The target was a RES domain-containing protein from a hydrothermal vent metagenome.

Target sequence (possibly a single domain): MNDYYYHRASPLEAGFFESDVSLKDLSENKSKASQVYLPEPVHLKLLDDIDYQSLEDILFTPLSLIRNDVLNSLLSINLYQTQFLPVDIEQDERFSEDYFILYNYNMIPSKEAIVQTEKDSNTVNKKINWDNLAKRPLDQRMLFYIENEPNITIVHQSIKEIFNEAEIEWDFIKMT

Starting nanobody (numbered sequentially, not by an antibody scheme): EVQLVESGGGLVQAGGSLRLSCVASGITISDRDLAWYRQPPGNERDWVATITPKGTYYADSVKGRFTVSRDNAKNTLYLQMNSLEPEDTATYYCWDFRNFIWGQGTLVTVSS

The two are predicted to dock like this:
Amino acid sequence: MNDYYYHRASPLEAGFFESDVSLKDLSENKSKASQVYLPEPVHLKLLDDIDYQSLEDILFTPLSLIRNDVLNSLLSINLYQTQFLPVDIEQDERFSEDYFILYNYNMIPSKEAIVQTEKDSNTVNKKINWDNLAKRPLDQRMLFYIENEPNITIVHQSIKEIFNEAEIEWDFIKMT
Amino acid sequence: EVQLVESGGGLVQAGGSLRLSCVASGITISDRDLAWYRQPPGNERDWVATITPKGTYYADSVKGRFTVSRDNAKNTLYLQMNSLEPEDTATYYCWDFRNFIWGQGTLVTVSS
């Protein structure tokens, strides 16, 4: 009853926005598993050749941007260690407030989340310790990332079910 | 059990080329999302390249110089690295998103 998923799109390149120091700073802060305080919306410039009307409900950047309707679908639950940061998207002389950054700083330490496997002296692999993760209350494992892997967000099936009920298309890949 | 084993690292002169291999067992790589990451000495792990059924994707720092590919018959992922620079010095890891697994890595050292 505890299936987990990741988003298929590349976590590091959307190619939609000019390079932005704010996104880089937020990604570095996420690595420290710290909440942020931003008195102003994050300002992003959309590249001129991207059609704003073709943007999906969830944009994969170094951090996930979600449209208002995705945010509304998530308001009925308390996502542990998650903030929704307002974003202003500029293209030419137009501004849009349709998106938020889903800033998740719910980091699960490697010692808890990872088990090392060894087949022989030259082969050492690491994988997720699903049984150990299941010891956490569900609200703490609905949306998270693992220490040192802040660009890979893992979602519990309960989030995928919310998106499905809201008809939000997100290309989820089941983890094993 | 899934296993990933990286190889092909070594010492190479700046401007040179090197091809890394990642042999997979326990999975069939043909329809997988796979990536190369690297960890420079004393630094955080950086994403390098991803291959999915939809295409290939590259970090800006390697675009045009590196190529990720797979050989389904050998169940092997490759990273072809051309025009190598000292800043490419790192331990390189292959990564399977679905199993959240990577191997021991292979060290690449680029001398000036």

All structures and effects described here came from computer prediction, and none was confirmed by experiment.

## Variant 1: Arg98 to Tyr

Changing Arg98 to Tyr in the binder's CDR3 gave a variant expected to be a much weaker binder than the starting design. Arg98 had formed a backbone-to-backbone hydrogen bond with Thr176, the last residue of the target chain. With Tyr, no reliable binding arrangement emerged. A backbone bond needs no particular side chain, so the rigid ring may simply have been hard to accommodate beside it.

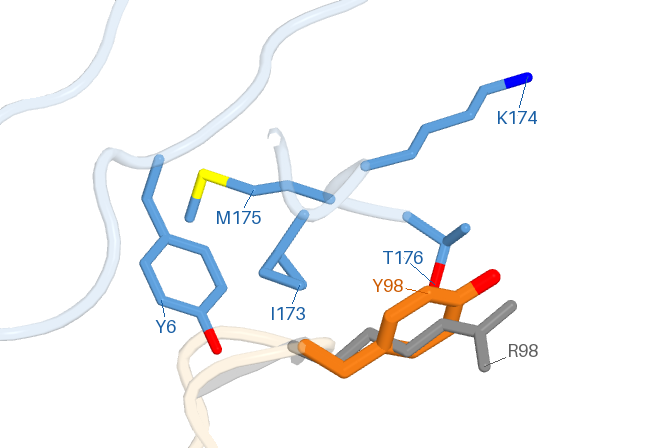
Arg98 to Tyr near target Tyr6 and Ile173 to Thr176, with the old side chain gray, the new one orange and target residues blue. Dashes in these pictures mark polar contacts in a single prediction; the text goes by what most predictions agree on, which may be fewer bonds.

## Variant 2: Phe97 to Lys

With Phe97 changed to Lys, also in CDR3, the nanobody was expected to be a weaker binder. The Phe ring had rested against target Tyr6 and Ile152, while the Lys variant could not be placed with confidence. A flexible, charged side chain may have been a poorer partner for that largely nonpolar surface in this design.

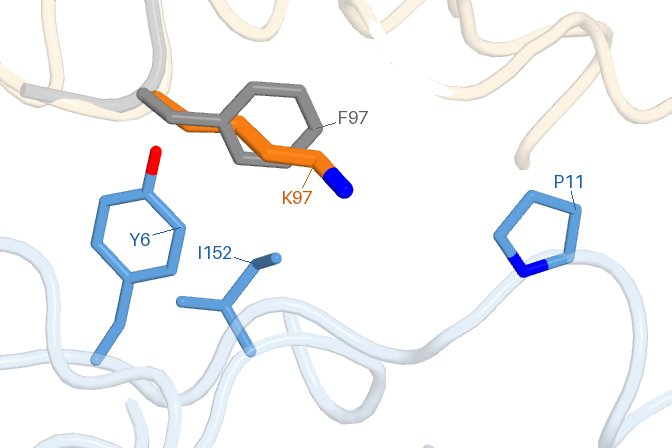
Phe97 to Lys, with target Tyr6, Pro11 and Ile152.

## Variant 3: Asp33 to Thr

Asp33 to Thr, in CDR1, was predicted to make a much weaker binder. Asp33 had hydrogen bonded to target Tyr6 and lain against target Arg8, forming a salt bridge with it. The variant's position on the target was uncertain. Thr can hydrogen bond but carries no charge, which suggested that pairing with Arg8 mattered.

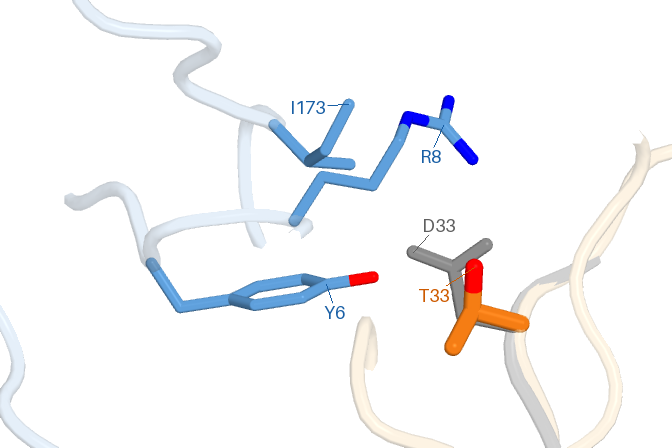
Asp33 to Thr, laid onto the earlier design's pose, with target Tyr6, Arg8 and Ile173.

## Variant 4: Arg98 to Tyr and Phe100 to Tyr

Together, Arg98 to Tyr and Phe100 to Tyr produced what was expected to be a much weaker binder. Phe100, in CDR3, had sat among target Ile114, Ile128, Ile146, Glu149, Ile152, Ile154 and Met175, and the variant yielded no trustworthy complex. Burying a hydroxyl in such a greasy pocket could be costly, but Tyr98 had been damaging alone, so the effect of Tyr100 could not be separated.

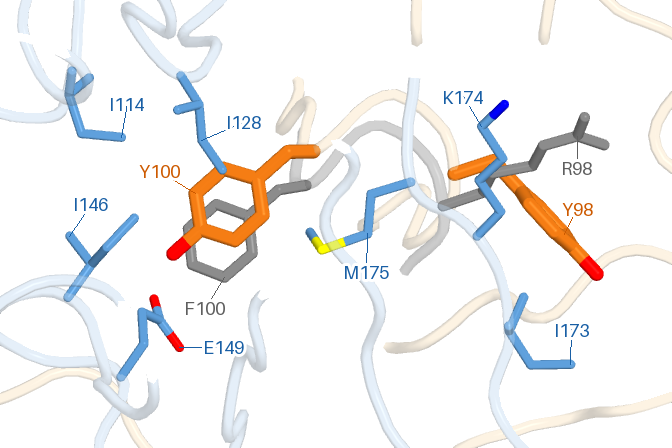
Phe100 to Tyr and Arg98 to Tyr, with target residues including Ile128, Ile146, Ile173 and Met175.

## Variant 5: Phe100 to Leu

A much weaker binder was expected when Phe100 alone became Leu. The contacts with the target's isoleucine-rich pocket gave way to an unresolved binding mode. Leu is hydrophobic too, but it is smaller and lacks a flat face, so the pocket probably needed the size and shape of the ring.

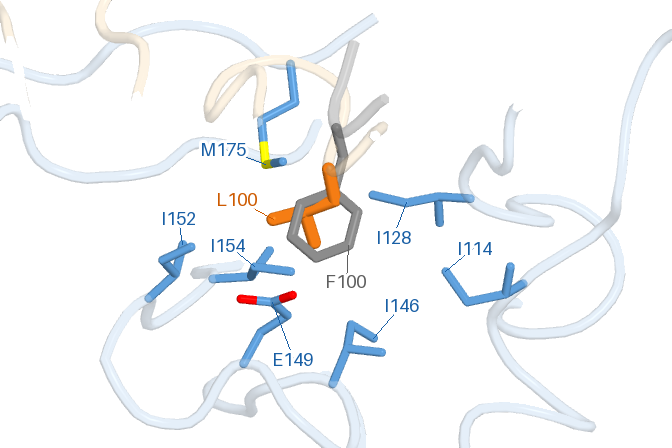
Phe100 to Leu, with target Ile114, Ile128, Ile146, Glu149, Ile152, Ile154 and Met175.

## Variant 6: Asp33 to Trp and Arg98 to Ser

The variant combining Asp33 to Trp with Arg98 to Ser was expected to be a far weaker binder. Its placement was too doubtful to show what became of the bonds to target Tyr6, Arg8 and Thr176. Replacing a small acid with a bulky neutral ring beside Arg8 was a plausible cause, though Ser98 was never tested alone.

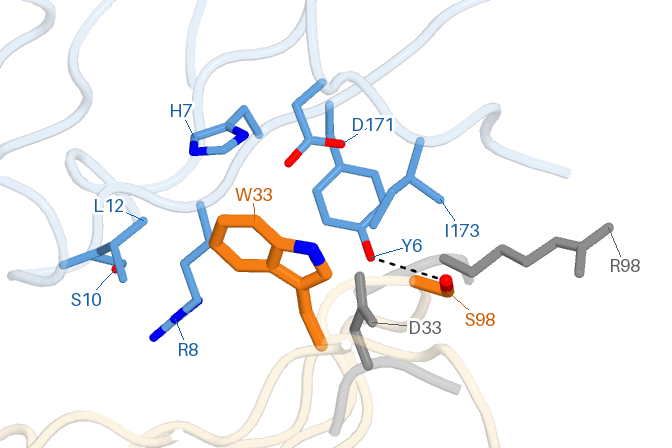
Asp33 to Trp and Arg98 to Ser, with target residues including Tyr6, Arg8, Asp171 and Ile173.

## Variant 7: Asp33 to Asn and Tyr57 to Ile

Asp33 to Asn, paired with Tyr57 to Ile in CDR2, gave a much weaker predicted binder. Tyr57 had leaned on target Ser10, and no dependable new contacts could be assigned at either position. Asn keeps roughly the shape of Asp without its charge, so the result fitted a need for the Arg8 salt bridge, although Ile57 may also have contributed.

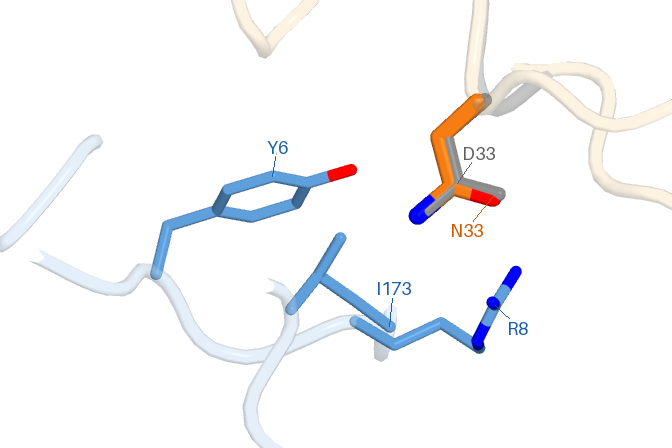
Asp33 to Asn, laid onto the earlier design's pose, with target Tyr6, Arg8 and Ile173.

## Variant 8: Trp95 to Val and Arg98 to Ile

Two CDR3 changes, Trp95 to Val and Arg98 to Ile, gave a variant expected to be a stronger binder, and it became the current lead. Trp95 had touched target Glu149 and Ile152, whereas Val made no consistent contact. Ile98 kept the backbone bond to target Thr176 and added packing against that residue and Ile173. This may have outweighed the lost ring, but neither change was isolated. In the framework, binder Gln3 left target Thr123, and binder Arg45 came near the like-charged target Lys126.

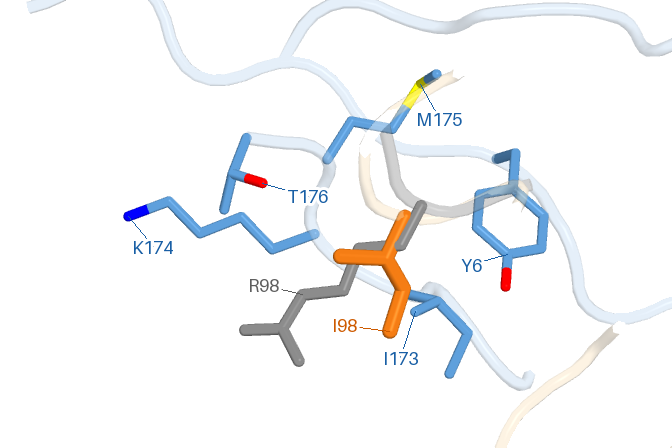
Arg98 to Ile, with target Tyr6, Ile173, Lys174, Met175 and Thr176.

## Variant 9: Tyr57 to Asn and Ile98 to Ala

Changing Tyr57 to Asn and Ile98 to Ala yielded a stronger expected binder than the current lead, and both changes were carried forward. In that lead, Tyr57 had rested on target Pro11, while Asn only grazed target Ala14. Ala98 gave up the packing of Ile but retained the backbone bond to target Thr176.

Those losses did not explain the gain. One possible contribution came from the binder's framework, where Trp102 exchanged packing on target Lys126 for a hydrogen bond to target Glu149.

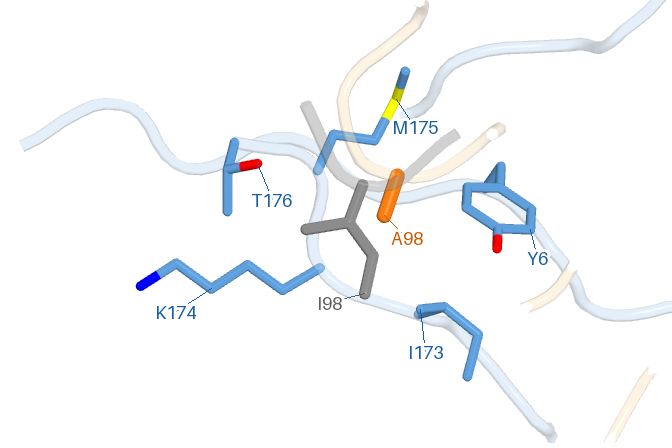
Ile98 to Ala, with target Tyr6, Ile173, Lys174, Met175 and Thr176.

## Variant 10: Val95 to Trp

Val95 to Trp, which restored the original residue, was expected to make a stronger binder and gave the new current lead. Val had by then settled against target Pro150, and Trp reached both Pro150 and Ile152, although binder Phe100 lost touch with Pro150. The broad ring probably covered this nonpolar patch better. In hindsight, the gain in variant 8 may have come despite Val95.

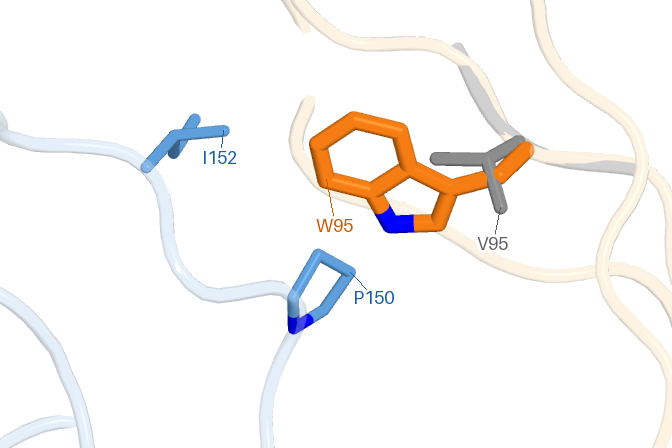
Val95 to Trp, with target Pro150 and Ile152.

## Variant 11: Lys54 to Glu and Ala98 to Asp

Lys54 to Glu in CDR2, together with Ala98 to Asp, left the nanobody a far weaker binder by prediction. Lys54 had lain along target Arg8, Ser10, Pro11 and Asp171, forming a salt bridge with the last, and Ala98 had held the backbone bond to target Thr176. No convincing complex was found for the variant. Glu54 could have repelled Asp171, and Asp98 may have been unwelcome near the target's Ile173 and chain end, but their effects were not separable.

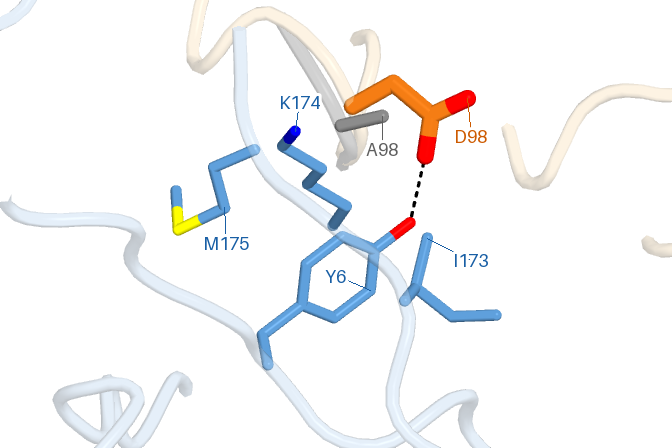
Ala98 to Asp, with target Tyr6, Ile173, Lys174 and Met175.

## Variant 12: Lys54 to Val

On its own, Lys54 to Val was also expected to give a much weaker binder. Val only brushed target Pro11, losing the packing along the Arg8 loop and the salt bridge to target Asp171. Binder Gln3 regained contact with target Thr123, which did not compensate. A short, branched side chain apparently could not replace the combined reach and charge of Lys.

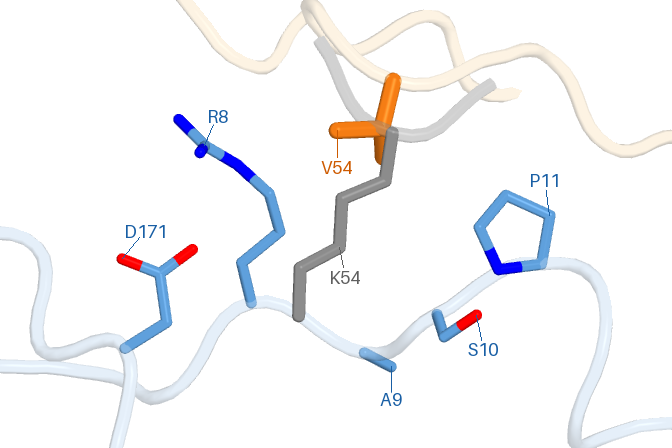
Lys54 to Val, with target Arg8, Ala9, Ser10, Pro11 and Asp171.

## Variant 13: Phe97 to Lys

Phe97 to Lys, this time made in the current lead, was expected to bind about equally well and was not kept. Lys lay against target Tyr6 and Ile152 as Phe had, presumably using its hydrocarbon stem. Binder Asp31 gained a backbone hydrogen bond to target Arg8, while binder Phe100 lost target Met175. The contrast with variant 2 suggested that tolerance here depended on the rest of the interface.

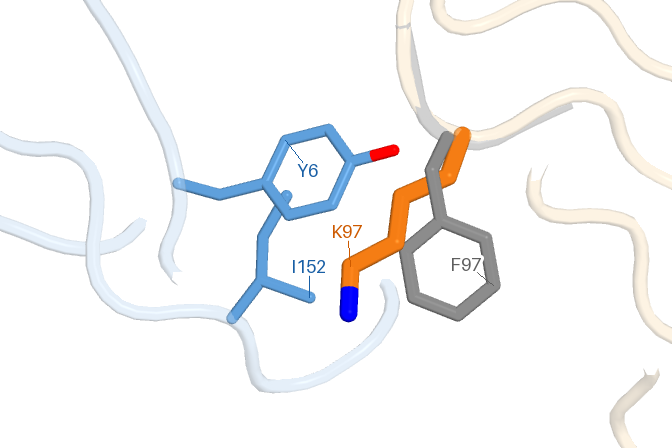
Phe97 to Lys, with target Tyr6 and Ile152.

## Variant 14: Asn99 to Thr

A stronger binder was expected from Asn99 to Thr in CDR3, and this variant became the current lead. Asn had hydrogen bonded to target Thr176, whereas Thr only skimmed that residue and target Ile128. The benefit may therefore have been indirect: neighboring Phe100 traded target Ile114 for Ile154 within its pocket, and binder Asp31 picked up the backbone bond to target Arg8.

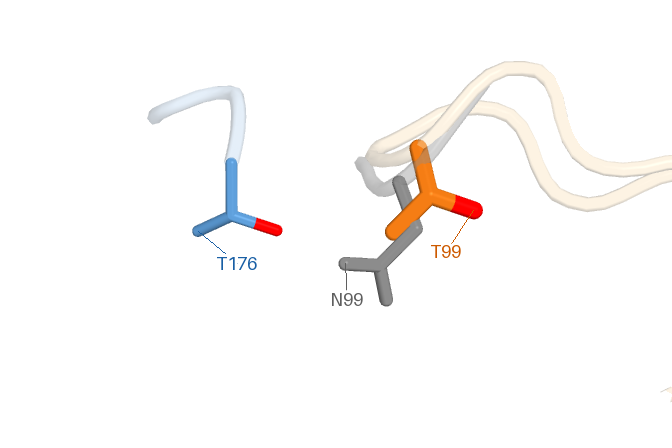
Asn99 to Thr, with target Thr176.

## Variant 15: Thr56 to Ser and Phe97 to Tyr

Thr56 to Ser in CDR2, combined with Phe97 to Tyr, left predicted binding essentially unchanged, and the current lead stayed. Ser, like Thr, made only glancing contact with target Pro11, and Tyr kept the ring against target Tyr6 and Ile152. Both changes were conservative and preserved the contacts, which probably explained the neutral result.

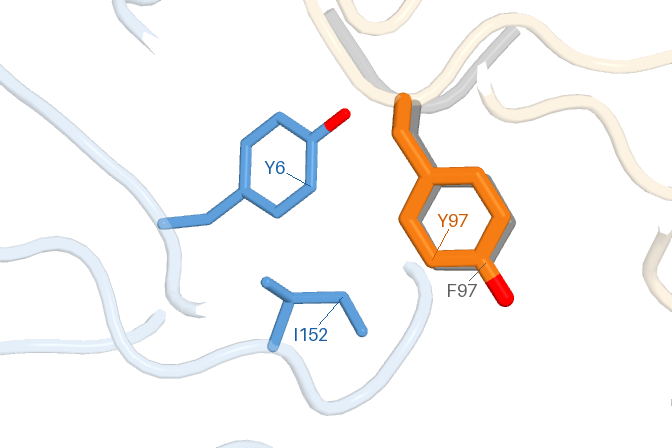
Phe97 to Tyr, with target Tyr6 and Ile152.

## Variant 16: Asp33 to Pro

With Asp33 changed to Pro, the design was expected to be a much weaker binder. Asp had packed against and bonded to both target Tyr6 and Arg8, and the variant had no credible docked position. Pro offers neither a charge nor a hydrogen-bonding side chain, and it may also have distorted CDR1.

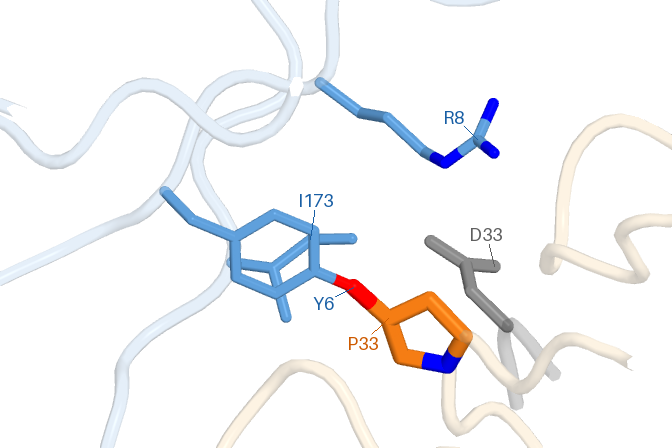
Asp33 to Pro, with target Tyr6, Arg8 and Ile173.

## Variant 17: Thr52 to Gln

Thr52 to Gln, in CDR2, was expected to be neither a stronger nor a weaker binder and was not adopted. Thr had packed on target Arg8, while the longer Gln hydrogen bonded to the backbone of target Ala9. Binder Asp31 and Lys54 lost their Arg8 contacts, and Lys54 lost its salt bridge to target Asp171. The new bond may have offset these losses, and the result suggested that this salt bridge was not the whole value of Lys54.

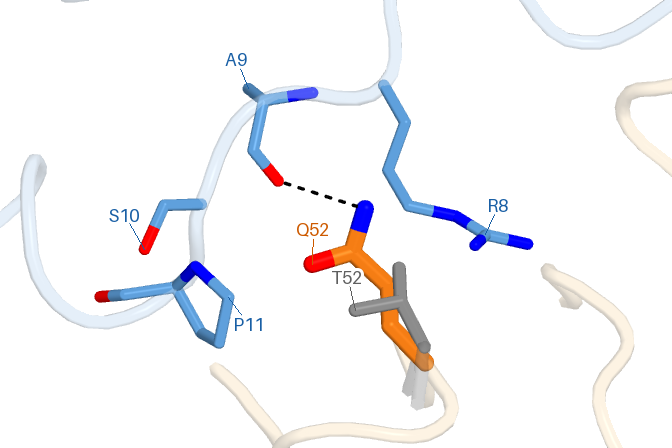
Thr52 to Gln, with target Arg8, Ala9, Ser10 and Pro11.

## The best design and what the target favored

Variant 14 was the best overall, carrying Tyr57 to Asn, Arg98 to Ala and Asn99 to Thr. It was expected to be a much stronger binder than the starting design, and its interface was modelled with confidence.

Final sequence: EVQLVESGGGLVQAGGSLRLSCVASGITISDRDLAWYRQPPGNERDWVATITPKGTNYADSVKGRFTVSRDNAKNTLYLQMNSLEPEDTATYYCWDFATFIWGQGTLVTVSS

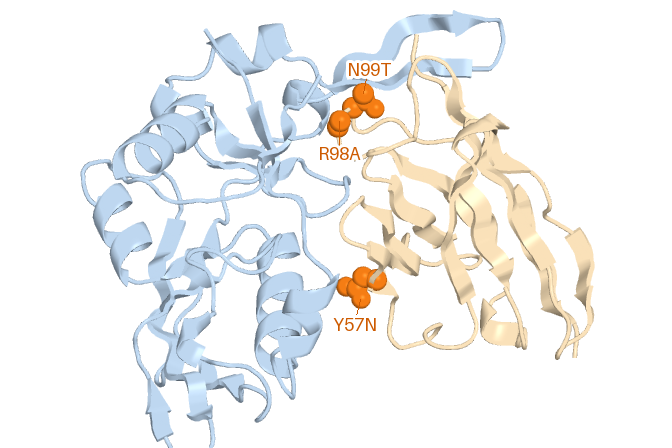
The whole final complex, with the target pale blue, the binder pale orange and side chains that differ from the start as orange spheres.

The predictions favored a nonpolar CDR3 surface, with Phe100 filling the pocket around target Ile128, Ile146, Ile152, Ile154 and Met175, and Trp95 covering target Pro150 and Ile152. Smaller aliphatic residues looked poorer at both positions. They also favored an acid at binder position 33, facing target Tyr6 and Arg8, and a long, positive Lys54 running along the Arg8 loop toward target Asp171. Every variant that replaced Asp33 or Lys54 was predicted to be much weaker.

Beside the target's chain end, the favored designs kept the backbone bond from position 98 to Thr176, using Ala or Ile, and Thr was preferred to Asn at position 99. Binder positions 52, 56 and 97 appeared more forgiving, although Lys97 was tolerated only in an improved design. The predictions argued most against removing the charges at 33 and 54, shrinking Phe100 or putting Tyr at 98.